# An antibody Fv against the helical face of a Uup domain protein

The target is an ABC transporter Uup C-terminal domain-containing protein, and the sequence used here may be just one domain of it. The site is almost entirely helical, with many acidic side chains and a few basic and nonpolar ones.

Target sequence: MNKDRRKMIQDIRDQLIDLQTEIEDIKDEEQEAYDNLPESLQDGEKGEKMTDAVDNLDSAYSSLEDAIGYLDEAIQ

Starting Fv: VH: QVQLQESGPGLVAPSQSLSITCTVSGFSLTDYAVNWVRQPPGKGLEWLGMILKLGATKYNSALKSRLSISKDNSKSQVFLKMNSLHTDDTARYYCARIQHSSLDYWGQGTTVTVSS VL: DIVLTQSPASLSASVGETVTITCRASGNIGIYLAWYQQKQGKSPQLLVYYADNLEDGVPSRFSGSGSGTQYSLKINSLQPDDFGSYYCQHRYKYVTFGGGTKLEIK

A model of the two together, with the target as the first chain:
């Protein structure tokens, strides 16, 4: 790995950390919106879609954590 | 000509709230995250938190319950609020831009004294 | 969760000397370490990012090195303008600073 490619990967990794944090914030906002729903809506189609979105955002967060780790290994 | 400038109250009584405004120029808050850092007299640097391009925030875990960071992109302003002040919160407060996981531009800082 | 320990806490040196300041991380932080200079009464200024990249406008007599848990800032041929405090810093999702090193003129 030469110096220029290493720096490019470091900059990409830095951006991924920021985007991962933004995704986490969106997940937390969706969770809060779900928590503030009336129980009848929580148990219905809207509530189910919201919990599915939270789960998928959490999975996206985890996949980005893995990607960040692989980038760090690549520039060792 | 990237510049950041803090504006704060100077003197604040204990138990009150602190509000500081960081006004930026030479870059857009939609392009860069901004961090808050403080320095008590004669002591080192302590990170308080940051606000990212899309508005996500992260806070120093020891202070999280008392801190709130927000921004207004159209006014190029970032805001720090800290509740329930103690005399230990006396410090110089800085805002700083982050790039390459590093704080590349800093404001002059504003001194806040918490005293009765 | 990452703690940065700087050493020494203070040192005295003469103009023209070469000094090395160290920073130790409590866990592996790779190359994600920065160095700052703070002169008395002034804001910190970035010297080095990503462990060994010199910020634009910083004199080449400054250099950073290290990876993993051990990092150094080296200042060759000290100038009068180099005296002040130096901080290391790490960023992942959170930011943390070392305790600082005060460099004084002998």
């Amino acid at each position: 790995m030469n110096k220029d490619r290493r720096k490019m990967i470091q900059d990409i990794r830095d951006q991924l950390i920021d985007l991962q944090t933004e995704i986490e914030d969106i997940k937390d906002e969706e969770q809060e919106a779900y928590d503030n729903l009336p129980e009848s809506l929580q148990d219905g189609e809207k509530g189910e879609k919201m919990t599915d979105a939270v789960d998928n955002l959490d999975s996206a967060y985890s996949s980005l954590e893995d990607a960040i780790g692989y980038l760090d290994e690549a520039i060792q | 000509q990237v510049q950041l400038q803090e504006s704060g109250p100077g003197l604040v009584a204990p138990s009150q709230s602190l509000s500081i405004t960081c006004t930026v120029s030479g870059f857009s808050l939609t392009d860069y995250a901004v961090n808050w850092v403080r320095q008590p007299p004669g002591k080192g640097l302590e990170w308080l938190g940051m606000i990212l391009k899309l508005g996500a925030t992260k806070y120093n875990s020891a202070l999280k319950s008392r801190l709130s960071i927000s921004k207004d992109n159209s006014k190029s302003q970032v805001f720090l609020k800290m509740n329930s002040l103690h005399t230990d919160d006396t410090a110089r407060y800085y805002c700083a831009r982050i790039q390459h996981s590093s704080l590349d531009y800093w404001g002059q800082g504003t001194t806040v004294t918490v005293s009765s | 969760d990452i703690v940065l320990t700087q050493s020494p806490a203070s040192l005295s040196a003469s103009v023209g000397e070469t000094v090395t300041i160290t920073c130790r991380a409590s866990g592996n932080i790779g190359i994600y370490l920065a160095w700052y200079q703070q002169k008395q009464g002034k804001s910190p200024q970035l010297l080095v990012y990503y462990a060994d990249n010199l910020e634009d406008g910083v004199p080449s007599r400054f250099s950073g090195s290290g990876s993993g848990t051990q990092y150094s800032l080296k200042i060759n041929s000290l100038q009068p303008d180099d005296f002040g405090s130096y901080y290391c810093q790490h960023r992942y999702k959170y930011v943390t600073f070392g305790g600082g090193t005060k460099l004084e003129i002998k």

Binder residues are marked HC (heavy chain) or LC (light chain), and unmarked residues belong to the target. Numbering runs sequentially along each chain rather than following an antibody scheme. Every structure and every change in binding described here is computed, not measured. Each variant is built on the current lead, the best design up to that point.

## CDR-H2 and CDR-L1, at opposite ends of the site

The first variant combines HC p.Ala56Tyr with LC p.Tyr49Arg. HC Ala56 lies against Thr21, Glu22 and Asp25, with a backbone hydrogen bond to Glu22, while the framework residue LC Tyr49 rests on Lys7 and hydrogen-bonds to it. The pair scores far below the starting design. The complex cannot be modelled reliably, so crowding by the new ring and repulsion between the arginine and Lys7 are only possibilities.

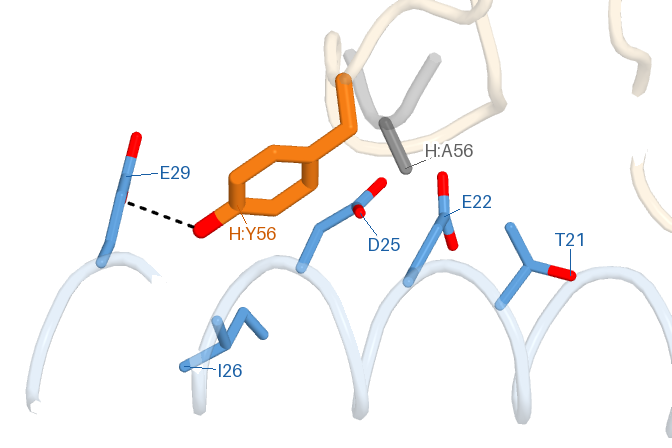
HC p.Ala56Tyr near Thr21, Glu22 and Asp25, with the old side chain gray, the new one orange and target residues blue. In every panel, a dashed line is a polar contact in that particular model; only those that persist from model to model count as bonds in the text.

LC p.Gly30Met adds a side chain at a CDR-L1 position that has no lasting contact with the target. It is predicted to boost binding, and this variant becomes the current lead. The methionine lies against Asp72, and nearby LC Tyr32 now reaches Ile75. The gain probably comes from covering more surface at the rim of the site.

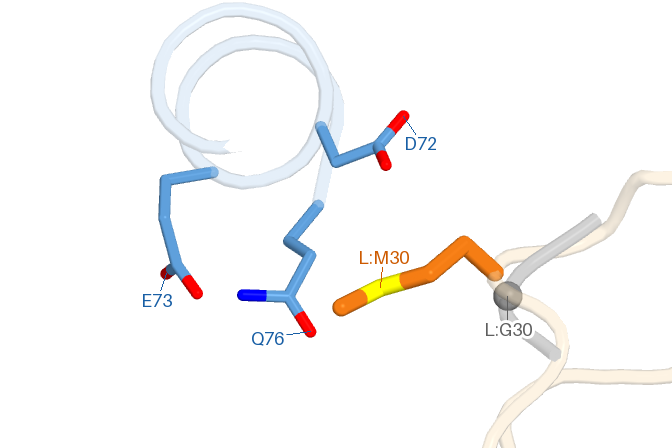
LC p.Gly30Met with Asp72, Glu73 and Gln76 of the target.

HC p.Ala56Ser puts a hydroxyl on the alanine tucked against Thr21, Glu22 and Asp25. Predicted affinity is lower. The serine hydrogen-bonds to both carboxylates but loses touch with Thr21, and the new bonds may not repay the cost of stripping water from these polar groups.

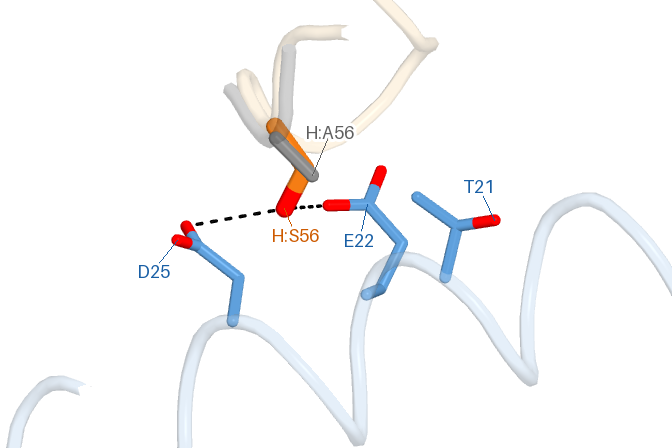
HC p.Ala56Ser beside target Thr21, Glu22 and Asp25.

HC p.Ala56Leu changes the same alanine, this time together with HC p.Leu54His. HC Leu54 packs against Glu22 and also bonds to it through the backbone. This variant is predicted to diminish binding greatly, and it gives no dependable structure. Together with the earlier results, it suggests that HC position 56 has little spare room, although the histidine could also be responsible.

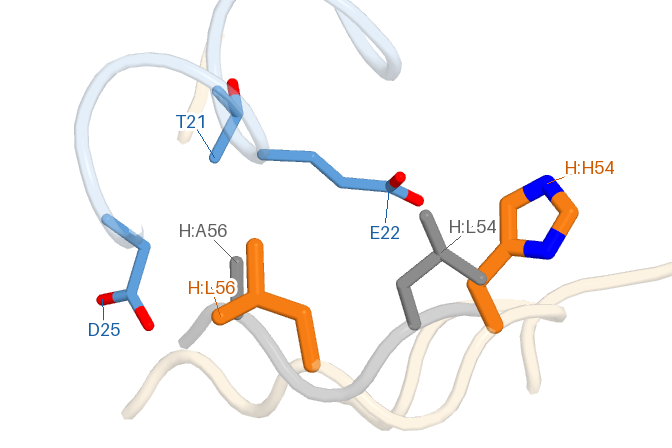
HC p.Leu54His and HC p.Ala56Leu around target Thr21, Glu22 and Asp25.

Next come HC p.Lys58Arg and LC p.Tyr32Glu. The lysine lies across Thr21 and forms a salt bridge with Glu24; the tyrosine covers Gln10, Arg13 and Ile75 and hydrogen-bonds to Asp72. The variant scores above the current lead, and both replacements are carried forward. HC Arg58 bridges Glu24 and Asp25, as its broad guanidinium group allows, and the HC Thr57 backbone also picks up Asp25. LC Glu32 pairs with Arg13 and bonds to Gln10, though it sits close to the like charge of Asp14. The new pairings apparently outweigh the loss of CDR-L3's bonds to Glu65, but neither replacement can be credited alone.

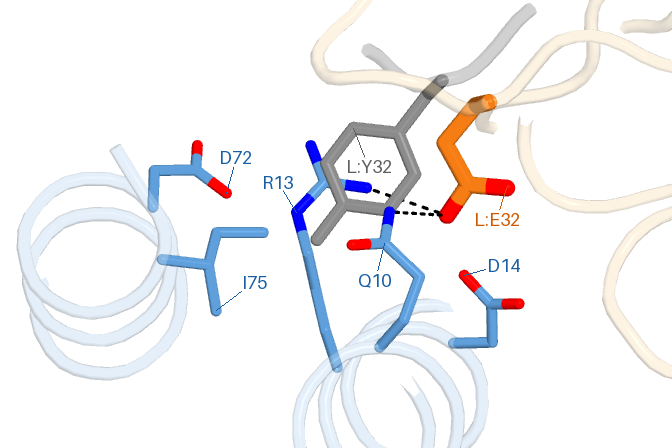
LC p.Tyr32Glu among target Gln10, Arg13, Asp14, Asp72 and Ile75.

## Around Glu22, Glu24 and Asp25

HC p.Thr57Pro and HC p.Arg58Tyr alter the threonine whose backbone bonds to Asp25 and the arginine that pairs with Glu24 and Asp25. Predicted affinity is much lower. The proline only grazes Asp25, and the tyrosine keeps just the packing against Thr21. Proline has no amide hydrogen and tyrosine no positive charge, so both plausibly leave these acids short of partners.

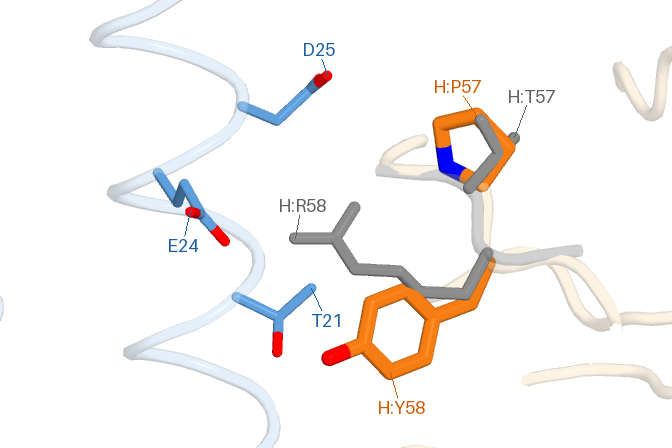
HC p.Thr57Pro and HC p.Arg58Tyr with target Thr21, Glu24 and Asp25.

Another variant joins HC p.Lys53Ile to LC p.Tyr49Thr. HC Lys53 meets Glu22 only through its backbone, and LC Tyr49 leans on Lys7. It scores far below the current lead. The isoleucine preserves the backbone bond, but the threonine loses Lys7, and HC Arg58 shifts from Glu24 toward Asp18. Lost aromatic packing and reduced positive charge near an acidic surface could each contribute.

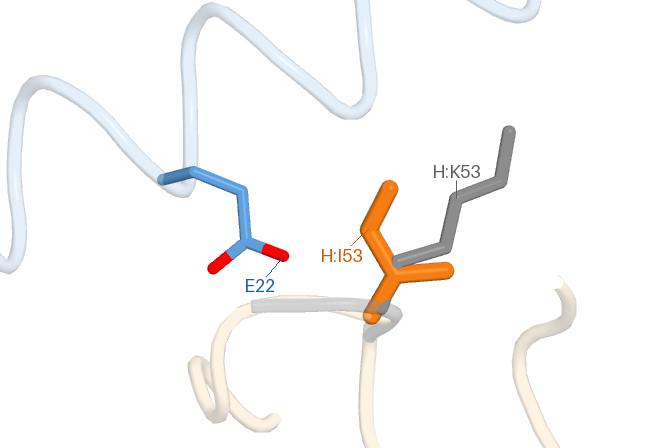
HC p.Lys53Ile next to target Glu22.

HC p.Lys53Arg is then paired with LC p.Lys93Ser. The HC lysine makes that backbone bond to Glu22, while the LC lysine lies along Ile17 and hydrogen-bonds to Gln20 and Tyr61. Together they are predicted to diminish binding. The arginine keeps the backbone bond, whereas the serine merely brushes Ile17 and Thr21. The serine's short reach is the likelier cause, though it is not tested alone.

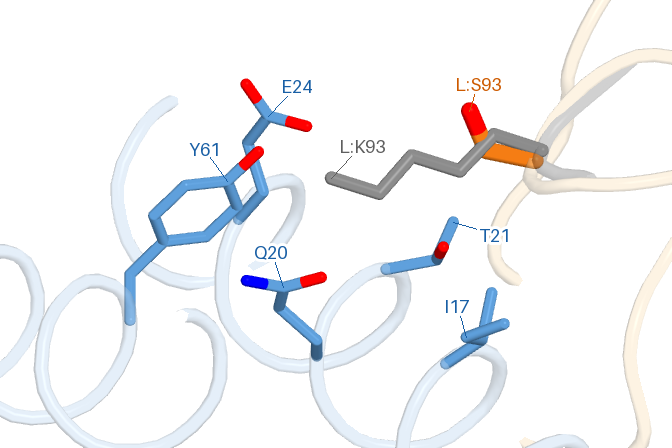
LC p.Lys93Ser with target Ile17, Gln20, Thr21 and Tyr61.

HC p.Leu54Thr is a single replacement of the leucine that holds Glu22 by packing and by a backbone bond. Predicted affinity falls far below that of the current lead. The threonine still touches and hydrogen-bonds to Glu22, but the backbone bonds from HC positions 53 and 54 disappear, and HC Leu52 and HC Ala56 each lose some packing. A β-branched residue here may distort the turn that cradles the carboxylate.

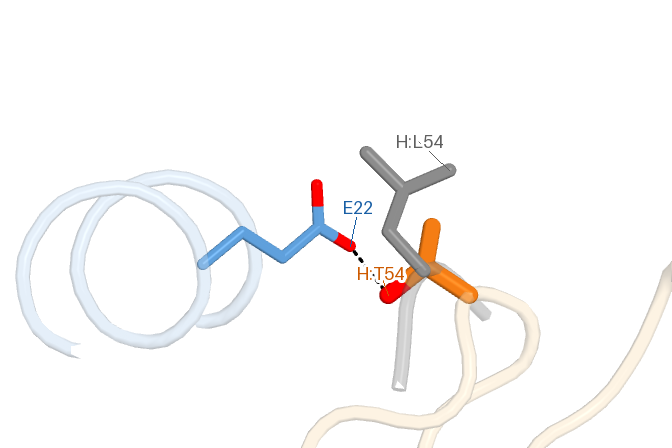
HC p.Leu54Thr beside target Glu22.

## CDR-L3 and the loops around it

HC p.Thr57His comes with LC p.Arg91Asp. The threonine backbone bonds to Asp25, and the arginine forms a salt bridge with Asp18. This combination is predicted to diminish binding sharply. Neither new residue keeps a stable contact, and HC Arg58 leaves Glu24 and Asp25 for Asp18. Reversing the charge opposite Asp18 is probably costly, although the histidine's share is unknown.

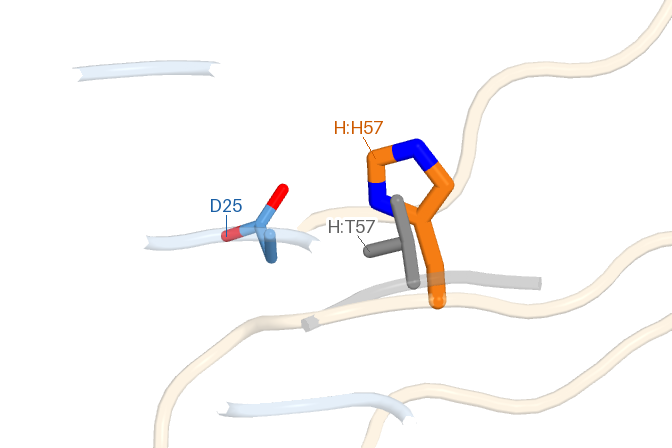
HC p.Thr57His near target Asp25.

LC p.Arg91Tyr and LC p.Tyr92Asp replace the partner of Asp18 and the ring that covers Arg13 and Ile17. The variant scores far below the current lead. LC Tyr91 offers Asp18 a neutral hydrogen bond, and LC Asp92 pairs with Arg13 but gives up Ile17. HC Arg58 again turns to Asp18, which hints that this acid draws in another cation when it loses its own.

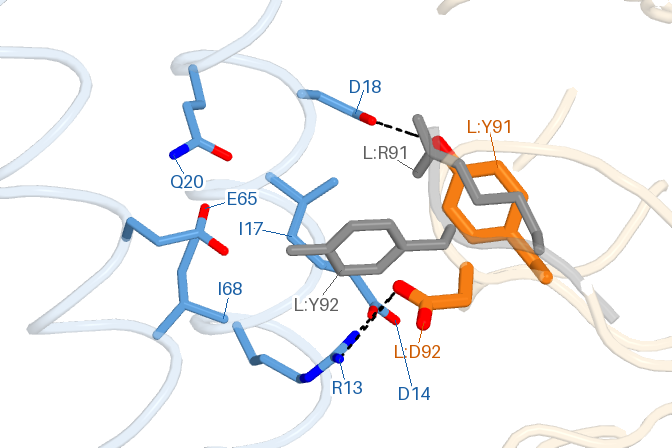
LC p.Arg91Tyr and LC p.Tyr92Asp with target residues including Arg13, Ile17 and Asp18.

In CDR-L1, LC p.Ile31Asn is combined with the reversion LC p.Glu32Tyr. The isoleucine touches Arg6 and Gln10, and the glutamate engages Gln10 and Arg13. Predicted affinity is essentially unchanged, so the current lead stays. The asparagine hardly reaches Gln10, while the tyrosine regains its bond to Asp72 and removes the negative charge beside Asp14. Gains and losses may cancel, and the glutamate does not appear indispensable.

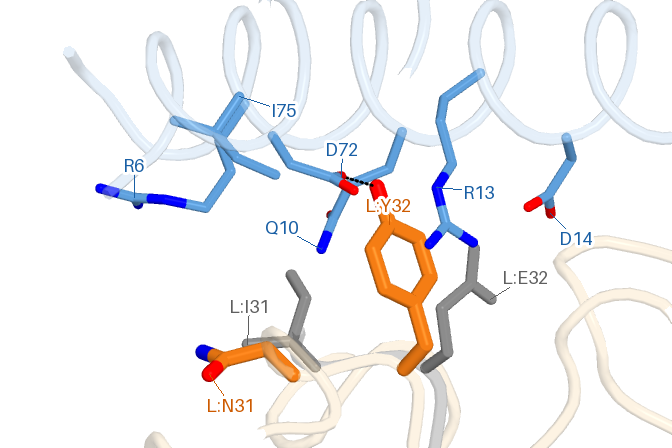
LC p.Ile31Asn and LC p.Glu32Tyr with target Arg6, Gln10, Arg13, Asp14 and Asp72.

HC p.Leu52Glu and LC p.Tyr49Asp change a leucine that sits on Asp18, Thr21 and Glu22 and the tyrosine against Lys7. Predicted affinity is far lower, and no trustworthy arrangement of the complex emerges. Repulsion of a glutamate placed between two target acids is a reasonable guess, but there are no contacts to confirm it.

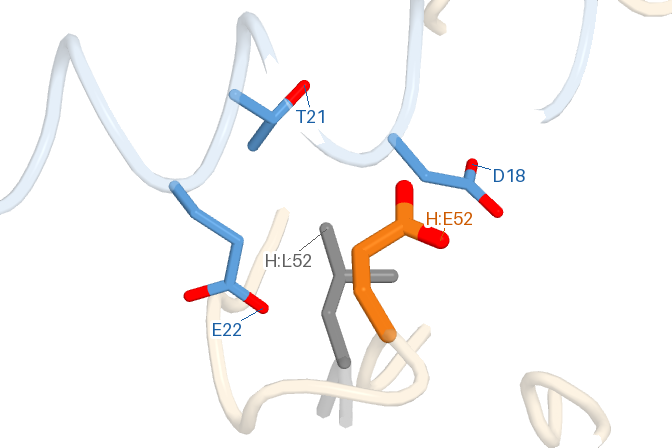
HC p.Leu52Glu with target Asp18, Thr21 and Glu22.

## CDR-H3 and CDR-L2 at Asp11 and Asp14

HC p.Ser101Ala removes the hydroxyl from a CDR-H3 serine that hydrogen-bonds to Asp14. It scores about level with the current lead and is not kept. The alanine bonds to Asp14 through its backbone, which may be why the hydroxyl is dispensable.

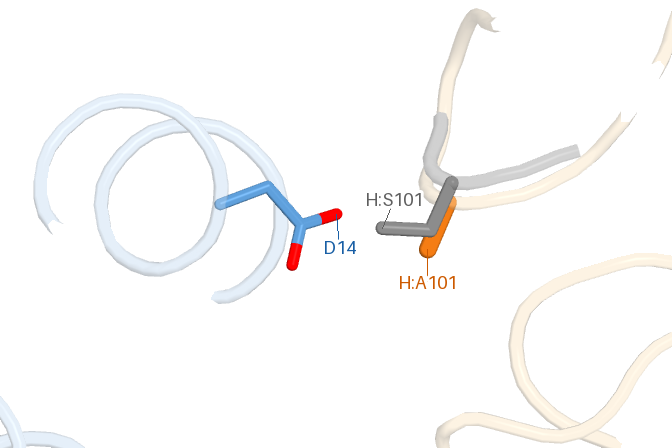
HC p.Ser101Ala beside target Asp14.

LC p.Met30Ile is tried with LC p.Tyr50Phe. The methionine touches Asp72 and makes a backbone bond to Gln10; the tyrosine spreads over Lys7, Gln10, Asp11 and Asp14, hydrogen-bonding to both aspartates. The pair is predicted to diminish binding. The isoleucine retains the old contacts and adds Ile75, while the phenylalanine packs as before but makes neither hydrogen bond. That points to the missing hydroxyl, without clearing the isoleucine.

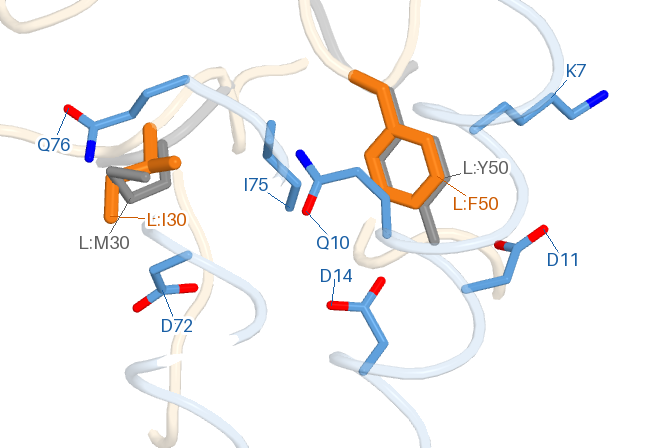
LC p.Met30Ile and LC p.Tyr50Phe with target Gln10, Asp11, Asp14, Asp72 and Ile75.

LC p.Tyr50Leu changes only that tyrosine, with its broad packing and its bonds to Asp11 and Asp14. The result scores far below the current lead. The leucine reaches only Lys7, and LC Glu32 loses its bond to Gln10. The ring seems to be needed to span this stretch of helix and to carry the hydroxyl to the acids.

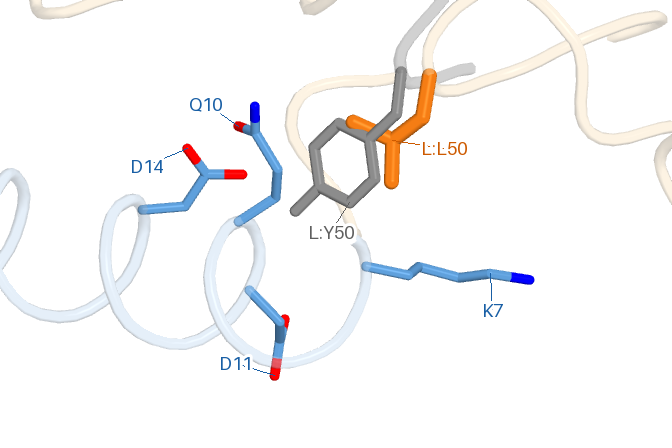
LC p.Tyr50Leu facing target Lys7, Gln10, Asp11 and Asp14.

## Asp18 and the flanks of the site

HC p.Leu52Lys and HC p.Arg58Asn replace the leucine over Asp18, Thr21 and Glu22 and the arginine bridging Glu24 and Asp25. Predicted affinity is much lower. The lysine still lies against Asp18 and Glu22 and bonds to Thr21, but the asparagine makes neither salt bridge, and the HC Lys53 backbone releases Glu22. A positive charge elsewhere in the loop apparently cannot stand in for a well-placed one.

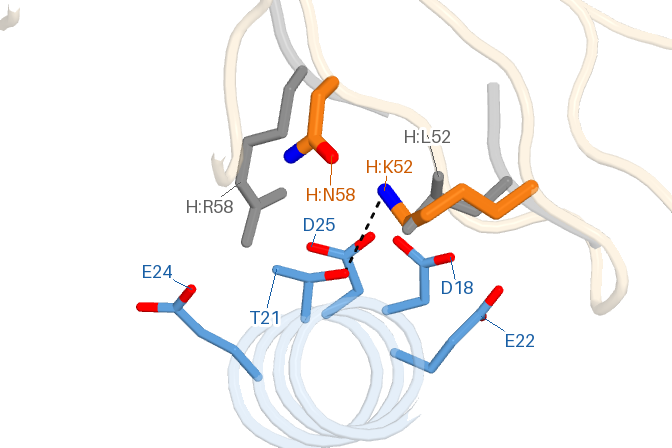
HC p.Leu52Lys and HC p.Arg58Asn with target Asp18, Thr21, Glu22, Glu24 and Asp25.

LC p.Ile31Gln and LC p.Arg91Lys change the isoleucine against Arg6 and Gln10 and the arginine paired with Asp18. They are predicted to boost binding, and both are kept. The glutamine packs against Arg6 and hydrogen-bonds to it, and the lysine preserves the salt bridge. CDR-L1 gives up its hold on Gln10, while LC Met30 reaches Gln76 and the HC Ser101 backbone regains Asp14. A new polar bond with no loss of charge may explain the gain, though the two replacements are not separated.

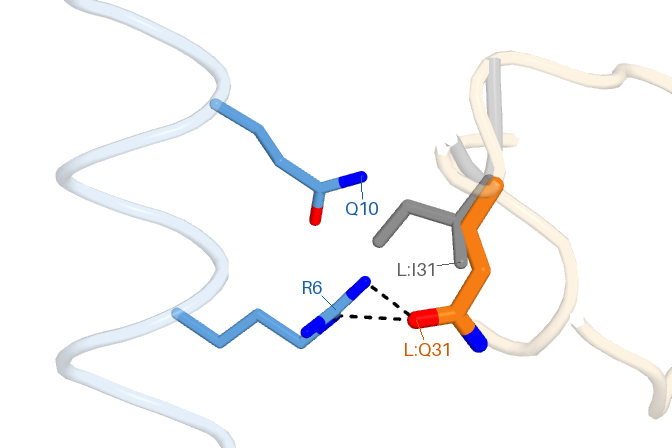
LC p.Ile31Gln with target Arg6 and Gln10.

## The interface as a whole

That variant is the best overall, carrying HC p.Lys58Arg, LC p.Gly30Met, LC p.Ile31Gln, LC p.Tyr32Glu and LC p.Arg91Lys. Its predicted affinity is far higher than that of the starting Fv, and its interface is modelled with confidence.

Final Fv: VH: QVQLQESGPGLVAPSQSLSITCTVSGFSLTDYAVNWVRQPPGKGLEWLGMILKLGATRYNSALKSRLSISKDNSKSQVFLKMNSLHTDDTARYYCARIQHSSLDYWGQGTTVTVSS VL: DIVLTQSPASLSASVGETVTITCRASGNIMQELAWYQQKQGKSPQLLVYYADNLEDGVPSRFSGSGSGTQYSLKINSLQPDDFGSYYCQHKYKYVTFGGGTKLEIK

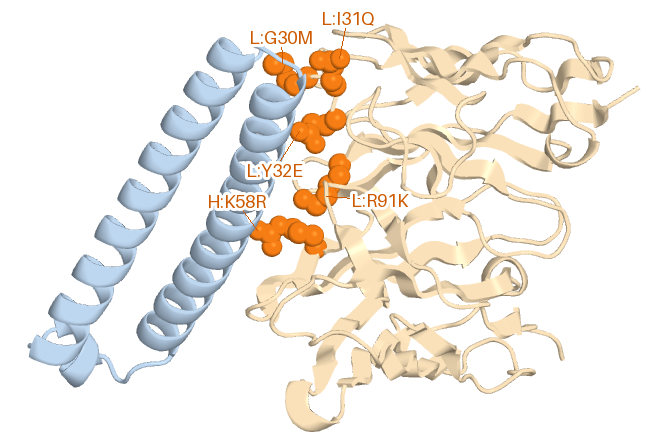
The final complex, with the target pale blue, the binder pale orange and side chains that differ from the start as orange spheres.

The predictions favor long, positive side chains placed directly opposite the target's acids: arginine at HC 58 for Glu24 and Asp25, and lysine or arginine at LC 91 for Asp18. Glu22 is best held by the CDR-H2 backbone, with leucines at HC 52 and HC 54 and a small, nonpolar alanine at HC 56. Tyrosine is preferred at LC 50, where it both packs and bonds to Asp11 and Asp14. The better designs also keep LC Tyr49 on Lys7, LC Tyr92 on Ile17 and LC Lys93 reaching Gln20 and Tyr61, although these are tested only in pairs.

At the rim, the models favor methionine over glycine at LC 30 and accommodate a glutamine at LC 31 facing Arg6, while LC 32 and HC 101 appear more forgiving. They argue against bulk or a hydroxyl at HC 56, threonine at HC 54, loss of the ring at LC 50, acids at HC 52 or LC 91, and trading the salt bridges to Asp18, Glu24 and Asp25 for neutral contacts.